Engineer: What is the target?

Analyst: A 2'-5' RNA ligase from Bosea, possibly just one domain. The site spans several strands, with neighboring loops and helices.

Engineer: The target sequence is MKLRGNLVGPDRYHVSLCGIGAFGEAPSGIVDRLKQIGASMHEPRFDIFFDQAEAFGSSYGQRSLVLTASDTLPALLALQRRLHDAMQAASIPVNERFDPHITLLYDKRPVPRIEIPRLSFTVPEFVLIRSVHGASRHDRLARWSLGS

The starting 93-residue minibinder is QPPLYIFEIILNPSQTKKLKKFLRDEGNKELRELMREFLRSYVRDKYGDDEEEIERRVDKLLSRMLSDDDDDDDFDFLKELLYKFEFDYFFGR

In silico complex, binder last:
Amino acid sequence: MKLRGNLVGPDRYHVSLCGIGAFGEAPSGIVDRLKQIGASMHEPRFDIFFDQAEAFGSSYGQRSLVLTASDTLPALLALQRRLHDAMQAASIPVNERFDPHITLLYDKRPVPRIEIPRLSFTVPEFVLIRSVHGASRHDRLARWSLGS
Amino acid sequence: QPPLYIFEIILNPSQTKKLKKFLRDEGNKELRELMREFLRSYVRDKYGDDEEEIERRVDKLLSRMLSDDDDDDDFDFLKELLYKFEFDYFFGR
């Protein structure tokens, strides 16, 4: 008999919106502040698509094979901007990078960008997670539905 | 390593099935070949340079990765890399 893995489905595929500091010790109340920011978003739900594949990373760092979009994803950008701006207004240091992508695989070498057929999704919600080195999964701290 | 806090969109089970069906589609043969190249690199680093064994393990990993059945495969190696990739993406390493 073969042992089965975890029955809970993995959080394997995602699109990152904003990354907030790798703190040596978390600032007091940071999770509650981030939850308040997430709860303040009143965006409608929207569609996104991916029609390219490429590698992210640097020549000295780790690389990943990712799906990306050949065009601006305006509603996704609007949600990301509002989250980013709300964090800045709250004096929370937020990373400035936003290159919409879904990661498929992790590796150490570059590959050229290729075109793929269009893959589309409706985005009904977003979440706040805590990622801890060595953990088998991220902690889901909160989720918020987007409107209709 | 200190924790990261991330706002993100997570694909639900239905969307994950859509992604896997998309990756299996004949129109994505080139993308699947890129995925095989990544898996070869991972398998070689972990298990050594035996080309027959590499191809066998890559075939197995890719088949399980694209299956609608998520039980009992080796996807745990992807979970171990999640923190590192998010850190490198956001913070430049």

How does it sit?

Analyst: Its first strand runs between target segments Y13–I20 and V127–S131, while its helices cover the surface around target L105. All structures and binding outcomes here are computed, not measured. Each step mutates the parent sequence, the best so far, and only improvements carry forward.

Engineer: What about Y5F+F38Y+L78R+F90N? Y5 lies against target I30 and V31, F38 against L105, L78 against R12, and F90 against C18.

Analyst: Predicted binding is about unchanged. F5 retains hydrophobic contacts, Y38 hydrogen-bonds to target R109's backbone, and R78 and N90 lose packing. The binder also shifts, so gains and losses may cancel.

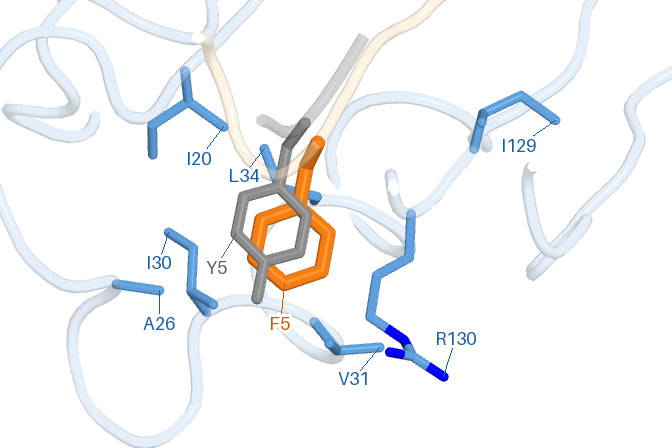
Y5F near target I30, V31 and L34, with the old side chain gray, the new orange and target residues blue. Throughout, dashed lines are the polar contacts of just the one model drawn; the description keeps to bonds found in a majority of the models.

Engineer: And F7L+D72A+Y83I+F85H? F7 fills a pocket at target L83, M87 and W144, D72 grazes K2, Y83 meets H133, and F85 meets S64 and Y106.

Analyst: Predicted affinity increases, making this the parent sequence. L7 still reaches the pocket, A72 has no steady contact, and I83 meets target H138. H85 hydrogen-bonds to target S64, H101 and T103, plausibly suiting that polar patch better than phenylalanine.

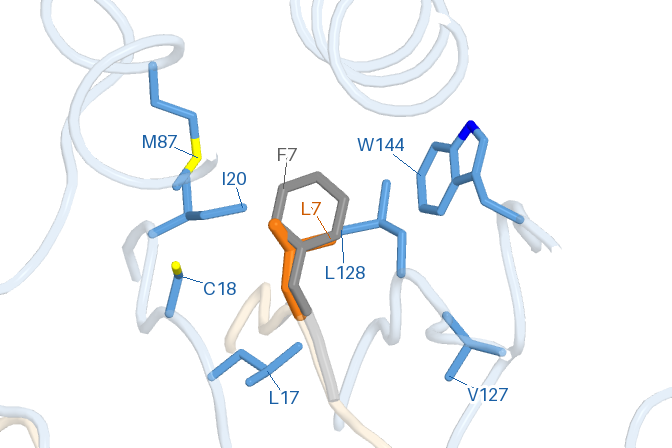
F7L beside target C18, M87 and W144.

Engineer: What does P3F+I6W+G27M+F38Y do? P3 touches target R130, I6 pairs with I129's backbone, G27 skims P117, and F38 covers L105.

Analyst: It is expected to reduce affinity. W6 adds packing on target I129 and Y38 bonds to R109, but binder Y5 loses its backbone bond to target G21. Bulkier strand residues may disturb the pairing.

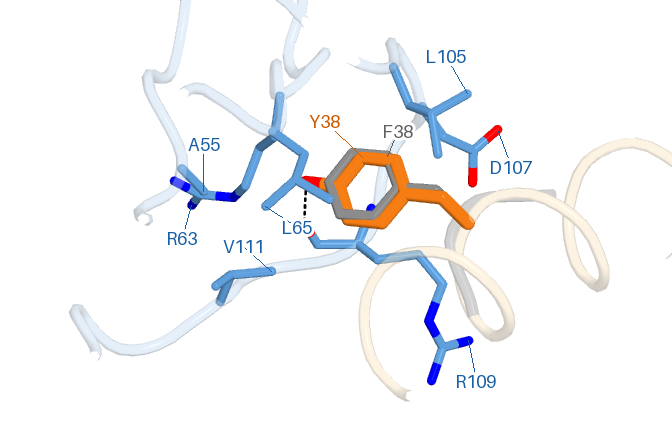
F38Y beside target L65, L105 and R109.

Engineer: How about L4F+L23V+M65I+L78R? L4 contacts target G21, L23 contacts L104, M65 contacts L105, and L78 contacts Y13.

Analyst: Predicted affinity decreases. R78 hydrogen-bonds to target Y13, but F4 leaves G21, and V23 and I65 largely disengage. Those shorter side chains probably cannot reach the target's leucines.

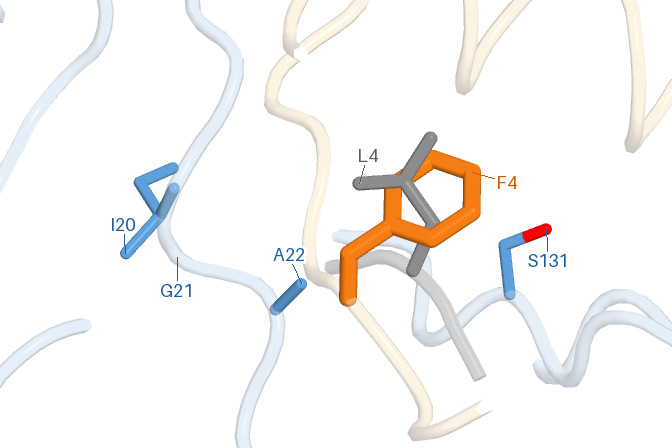
L4F near target G21 and S131.

Engineer: And L7F+E8D+F38I+L78M? L7 occupies the pocket, E8 forms a salt bridge with target R12, F38 spans L65 to V111, and L78 touches Y13.

Analyst: Predicted binding stays about level. F7 fills more pocket and M78 reaches target L105, while D8 loses the salt bridge and I38 covers less. These may offset each other.

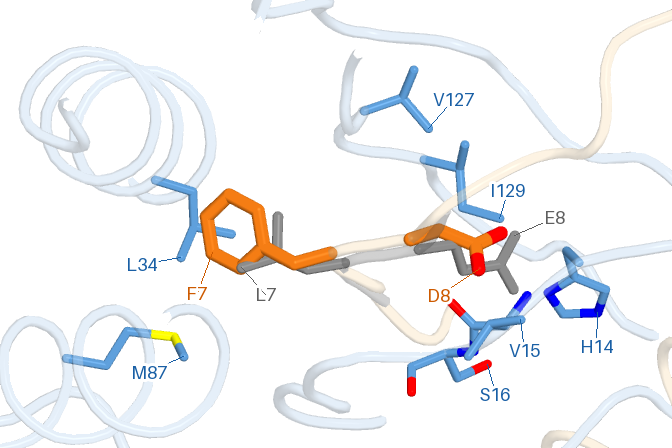
L7F+E8D among target H14, M87 and I129.

Engineer: What happens with I6A+M35Q+E80M+D88G? I6 pairs with target I129, M35 rests on L65 and L105, E80 hydrogen-bonds to S136, and D88 to S58 and Y106.

Analyst: Predicted affinity decreases sharply. A6 keeps its pairing, but Q35 leaves target L65, and M80 and G88 lose those hydrogen bonds. Removing polar anchors likely hurts, and glycine may loosen the helix.

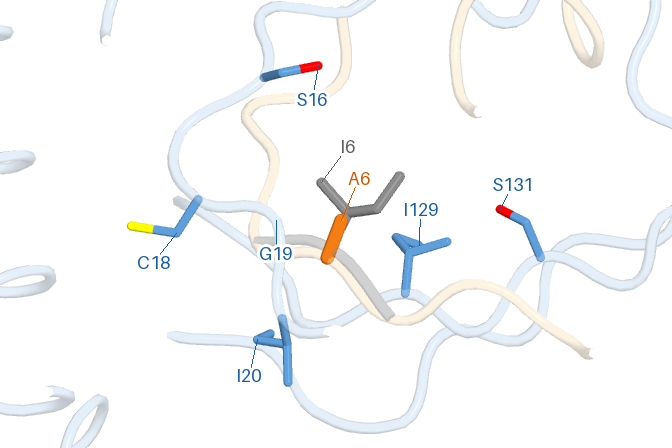
I6A near target C18 and I129.

Engineer: And L11Q+F38Y+L81V+F90L? L11 nestles against target Y13 and F121, F38 against L105, L81 against Y106, and F90 against C18.

Analyst: Predicted binding is reduced. Y38 bonds to target R109 and V81 still meets Y106, but L90 covers less and Q11 moves to R140. Abandoning the aromatic patch and Y13 pairing is a plausible cost.

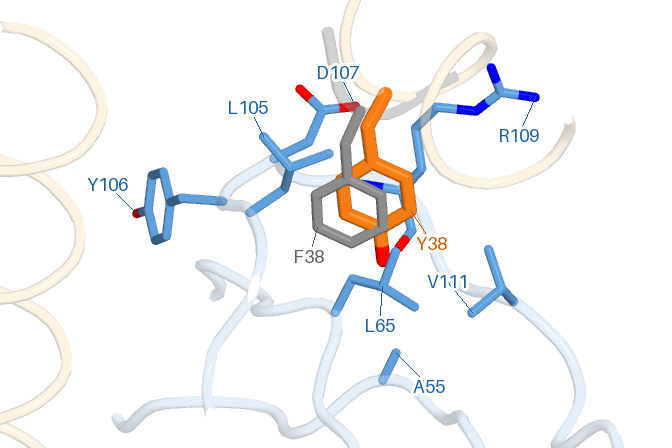
F38Y with target L105, Y106 and R109.

Engineer: What of M35N+M65Y+D74Q+D88T? Both methionines touch target L105, D74 brushes R4, and D88 bonds to S58 and Y106.

Analyst: Predicted affinity decreases steeply, although Y65 hydrogen-bonds to target Y13 and Q74 reaches D11. N35 leaves target L65 and T88 loses its bonds. This echoes the earlier losses at binder positions 35 and 88, without separating them.

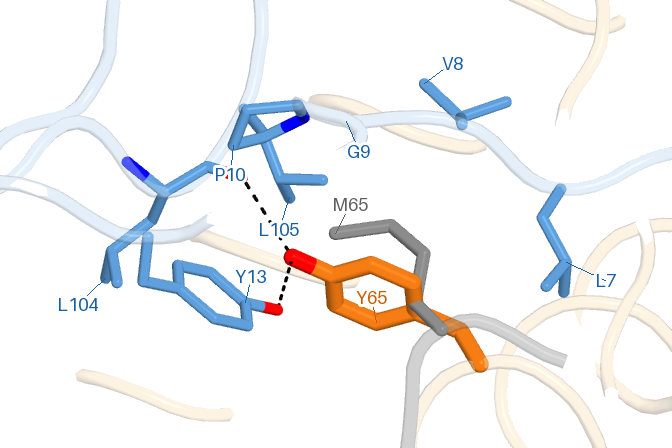
M65Y near target Y13, L104 and L105.

Engineer: How does Y5D+K20E+F22P+D70E fare? Y5 lies on target F23 and L141, K20 forms a salt bridge with D11, F22 covers I116 and P117, and D70 has no steady partner.

Analyst: Predicted binding is greatly reduced. D5 and E20 form salt bridges with target R130 and R12, but both aromatic rings are gone. Charge pairs apparently cannot replace that packing, and proline probably distorts the helix.

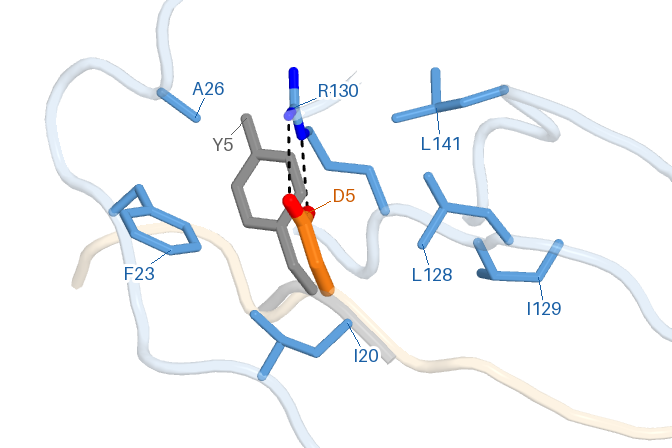
Y5D near target I20, F23 and R130.

Engineer: And Y5L+L11V+F22K+D88W? Y5 reaches target L141, L11 reaches I102, F22 reaches I116, and D88 bonds to S58 and Y106.

Analyst: This is expected to reduce affinity. The first three lose those contacts, while W88 trades hydrogen bonds for packing that extends to target F56. Thinner hydrophobic coverage may be responsible.

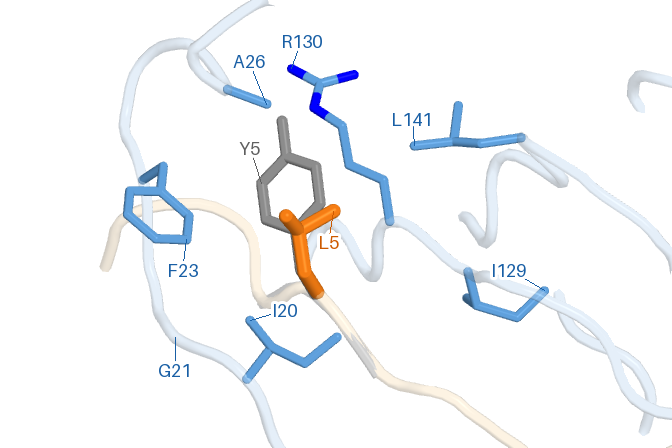
Y5L beside target I20, F23 and R130.

Engineer: What about P3E+L34N+F38Y+L81V? P3 touches target R130 and V132, L34 touches V111 and I114, F38 covers L105, and L81 meets Y106.

Analyst: Predicted binding is improved, and this becomes the parent sequence. E3 and N34 pack less, V81 moves to target L105, and Y38 reaches R63 and bonds to R109's backbone. That bond may help, but it also appears in steps without improvement, so the combination seems to matter.

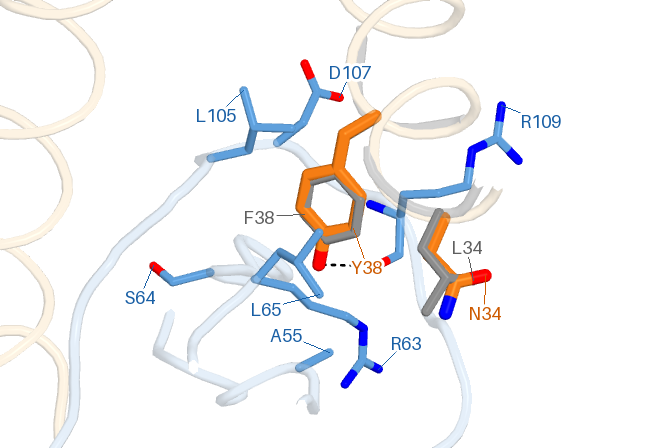
F38Y+L34N near target R63, L105 and R109.

Engineer: And I6L+N28S+D73A+I83P? I6 pairs with target I129, N28 skims P117, D73 skims K2, and I83 contacts P10 and S136.

Analyst: Predicted affinity decreases. L6 adds packing on target I129, S28 and A73 have no steady contacts, and P83 switches to Y106. Proline may deform its helix, since binder F77 and L78 also lose contacts.

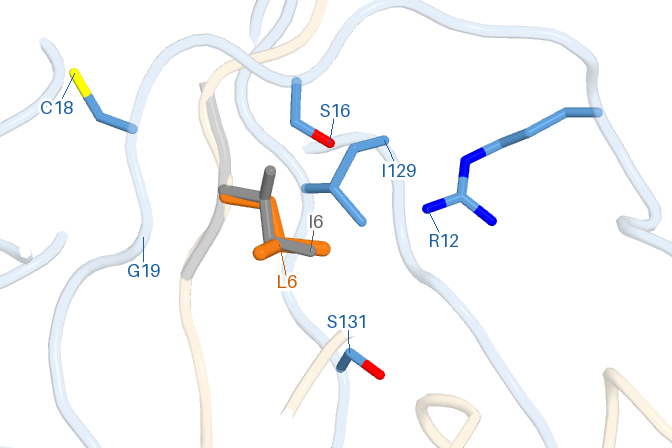
I6L near target C18 and I129.

Engineer: How about L11F+G27S+V81T+L82F? L11 touches target Y13 and F121, G27 grazes P117, V81 meets L105, and L82 meets H14 and T103.

Analyst: Predicted binding is essentially unchanged. S27 and T81 keep their partners, while F11 adds target V15 and I102, and F82 adds Y13. The rings appear tolerated, but extra contact brings no clear gain.

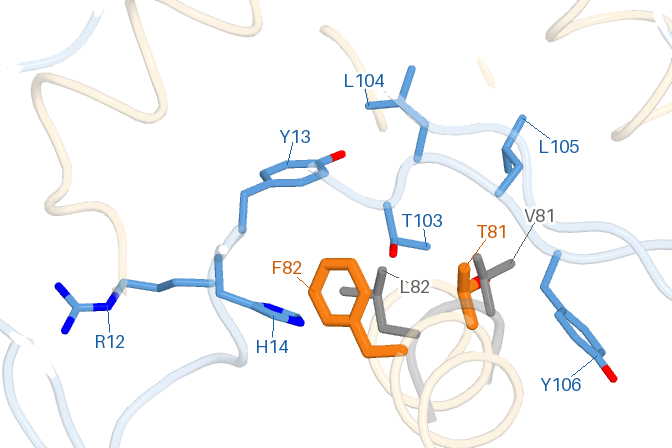
L82F+V81T beside target Y13, H14 and L105.

Engineer: And L4R+L11Y+H85Y+D88V? L4 lies on target G19 and G21, L11 on F121, while H85 and D88 hydrogen-bond around T103 and Y106.

Analyst: Predicted affinity decreases greatly, and the binder repositions. Y11 stays engaged, but R4 loses packing, Y85 has no steady contact, and V88 cannot form aspartate's bonds. Dismantling that polar network is a likely cause.

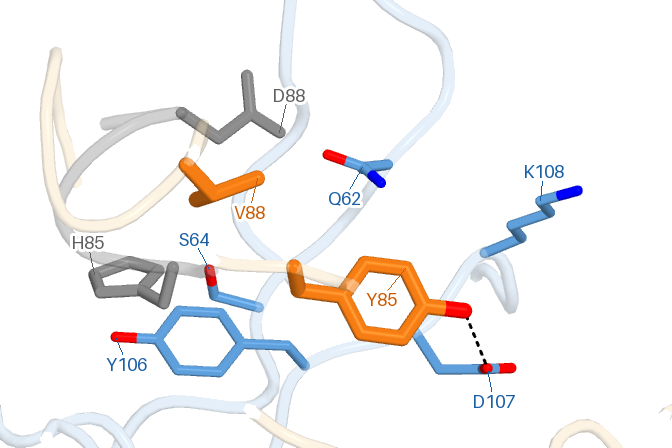
H85Y+D88V near target S64 and Y106, with the old binder overlaid on the new pose.

Engineer: What does L7W+L31I+D73Q+K84F do? L7 sits in the pocket, L31 touches target I116, D73 brushes D11, and K84 rests on Y106.

Analyst: Predicted binding is reduced. W7 contacts more pocket, I31 keeps target I116, Q73 reaches P10, and F84 nearly leaves Y106. Tryptophan may crowd the pocket, though the contacts don't establish that.

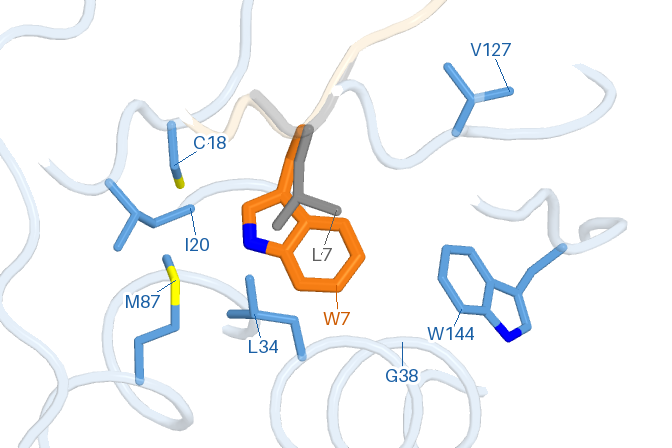
L7W among target L34, M87 and W144.

Engineer: And Y5H+P13D+N34T+L82T? Y5 spans target F23, I30 and V31, P13 skims R12, N34 meets V111, and L82 meets H14 and T103.

Analyst: Predicted affinity decreases. T34 gains target L65 and D13 disengages, while H5 loses most of its packing and T82 trades H14 and T103 for H138 and a bond to D11. Smaller, more polar residues probably fill these spots poorly.

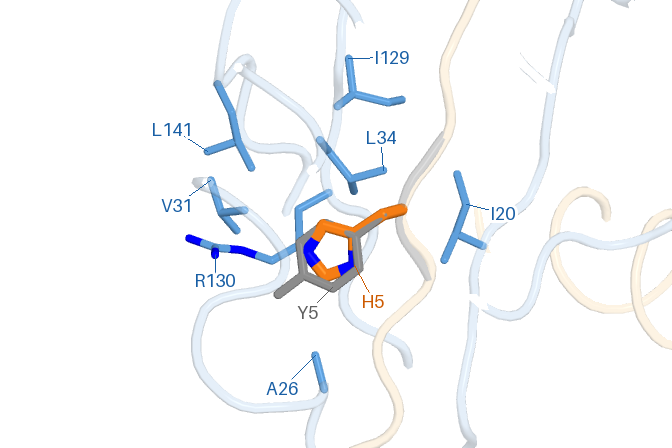
Y5H near target V31, L34 and R130.

Engineer: What about L23Y+E30Q+L31Y+Y89R? L23 contacts target L104, E30 contacts I114, L31 contacts I116, and Y89 packs against F56 and H101 while bonding to D99.

Analyst: Predicted binding is much reduced, with a shifted pose. Q30 and R89 have no steady contacts, and both new tyrosines leave the leucines' partners. Losing the Y89 anchor while enlarging the leucines may dislodge the helices.

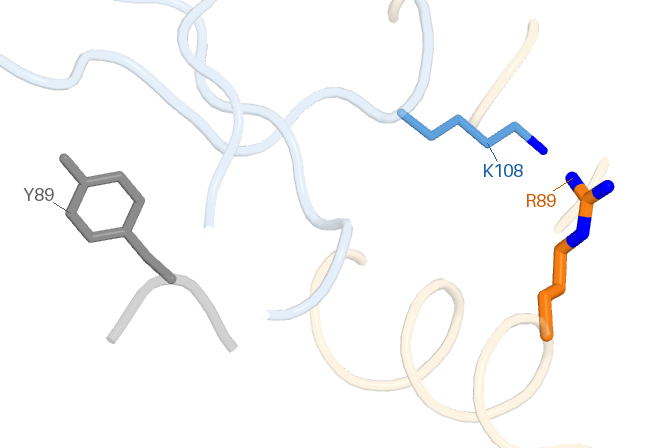
Y89R with target K108, the old binder overlaid on the new pose.

Engineer: Which design comes out best?

Analyst: The one carrying F7L+D72A+Y83I+F85H and P3E+L34N+F38Y+L81V, with a confidently modelled interface and higher predicted affinity than the start: QPELYILEIILNPSQTKKLKKFLRDEGNKELRENMREYLRSYVRDKYGDDEEEIERRVDKLLSRMLSDDDDADDFDFLKEVLIKHEFDYFFGR

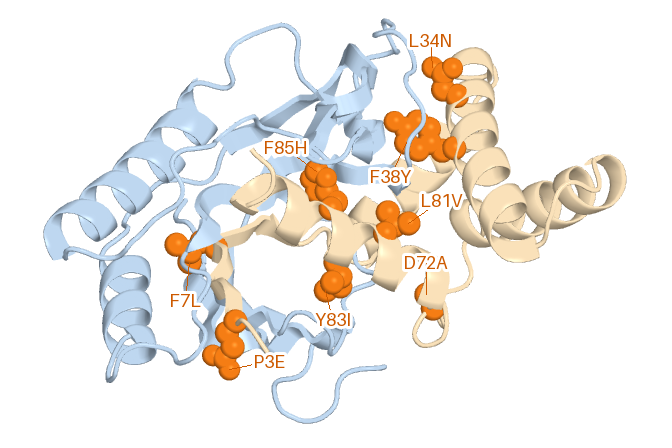
The final complex, target pale blue and binder pale orange, with side chains that differ from the start as orange spheres.

Engineer: So what does this target want?

Analyst: Mutations come in groups, so individual roles are inferred. The predictions favor a backbone-paired binder strand with an aromatic ring at position 5, leucine or phenylalanine at 7 for the target's M87 pocket, and either at 11 against target F121.

On the binder's helices, they favor hydrophobic F22, L23, M35 and M65 over the target's L104, L105 and I116 surface, with Y38 reaching target R109. The polar patch suits binder H85, bonding to target S64, H101 and T103, and D88, bonding to S58 and Y106, with binder Y89 anchored alongside.

They disfavor new helical prolines, charged replacements for packed aromatic rings, and bulk added at the expense of hydrogen bonds.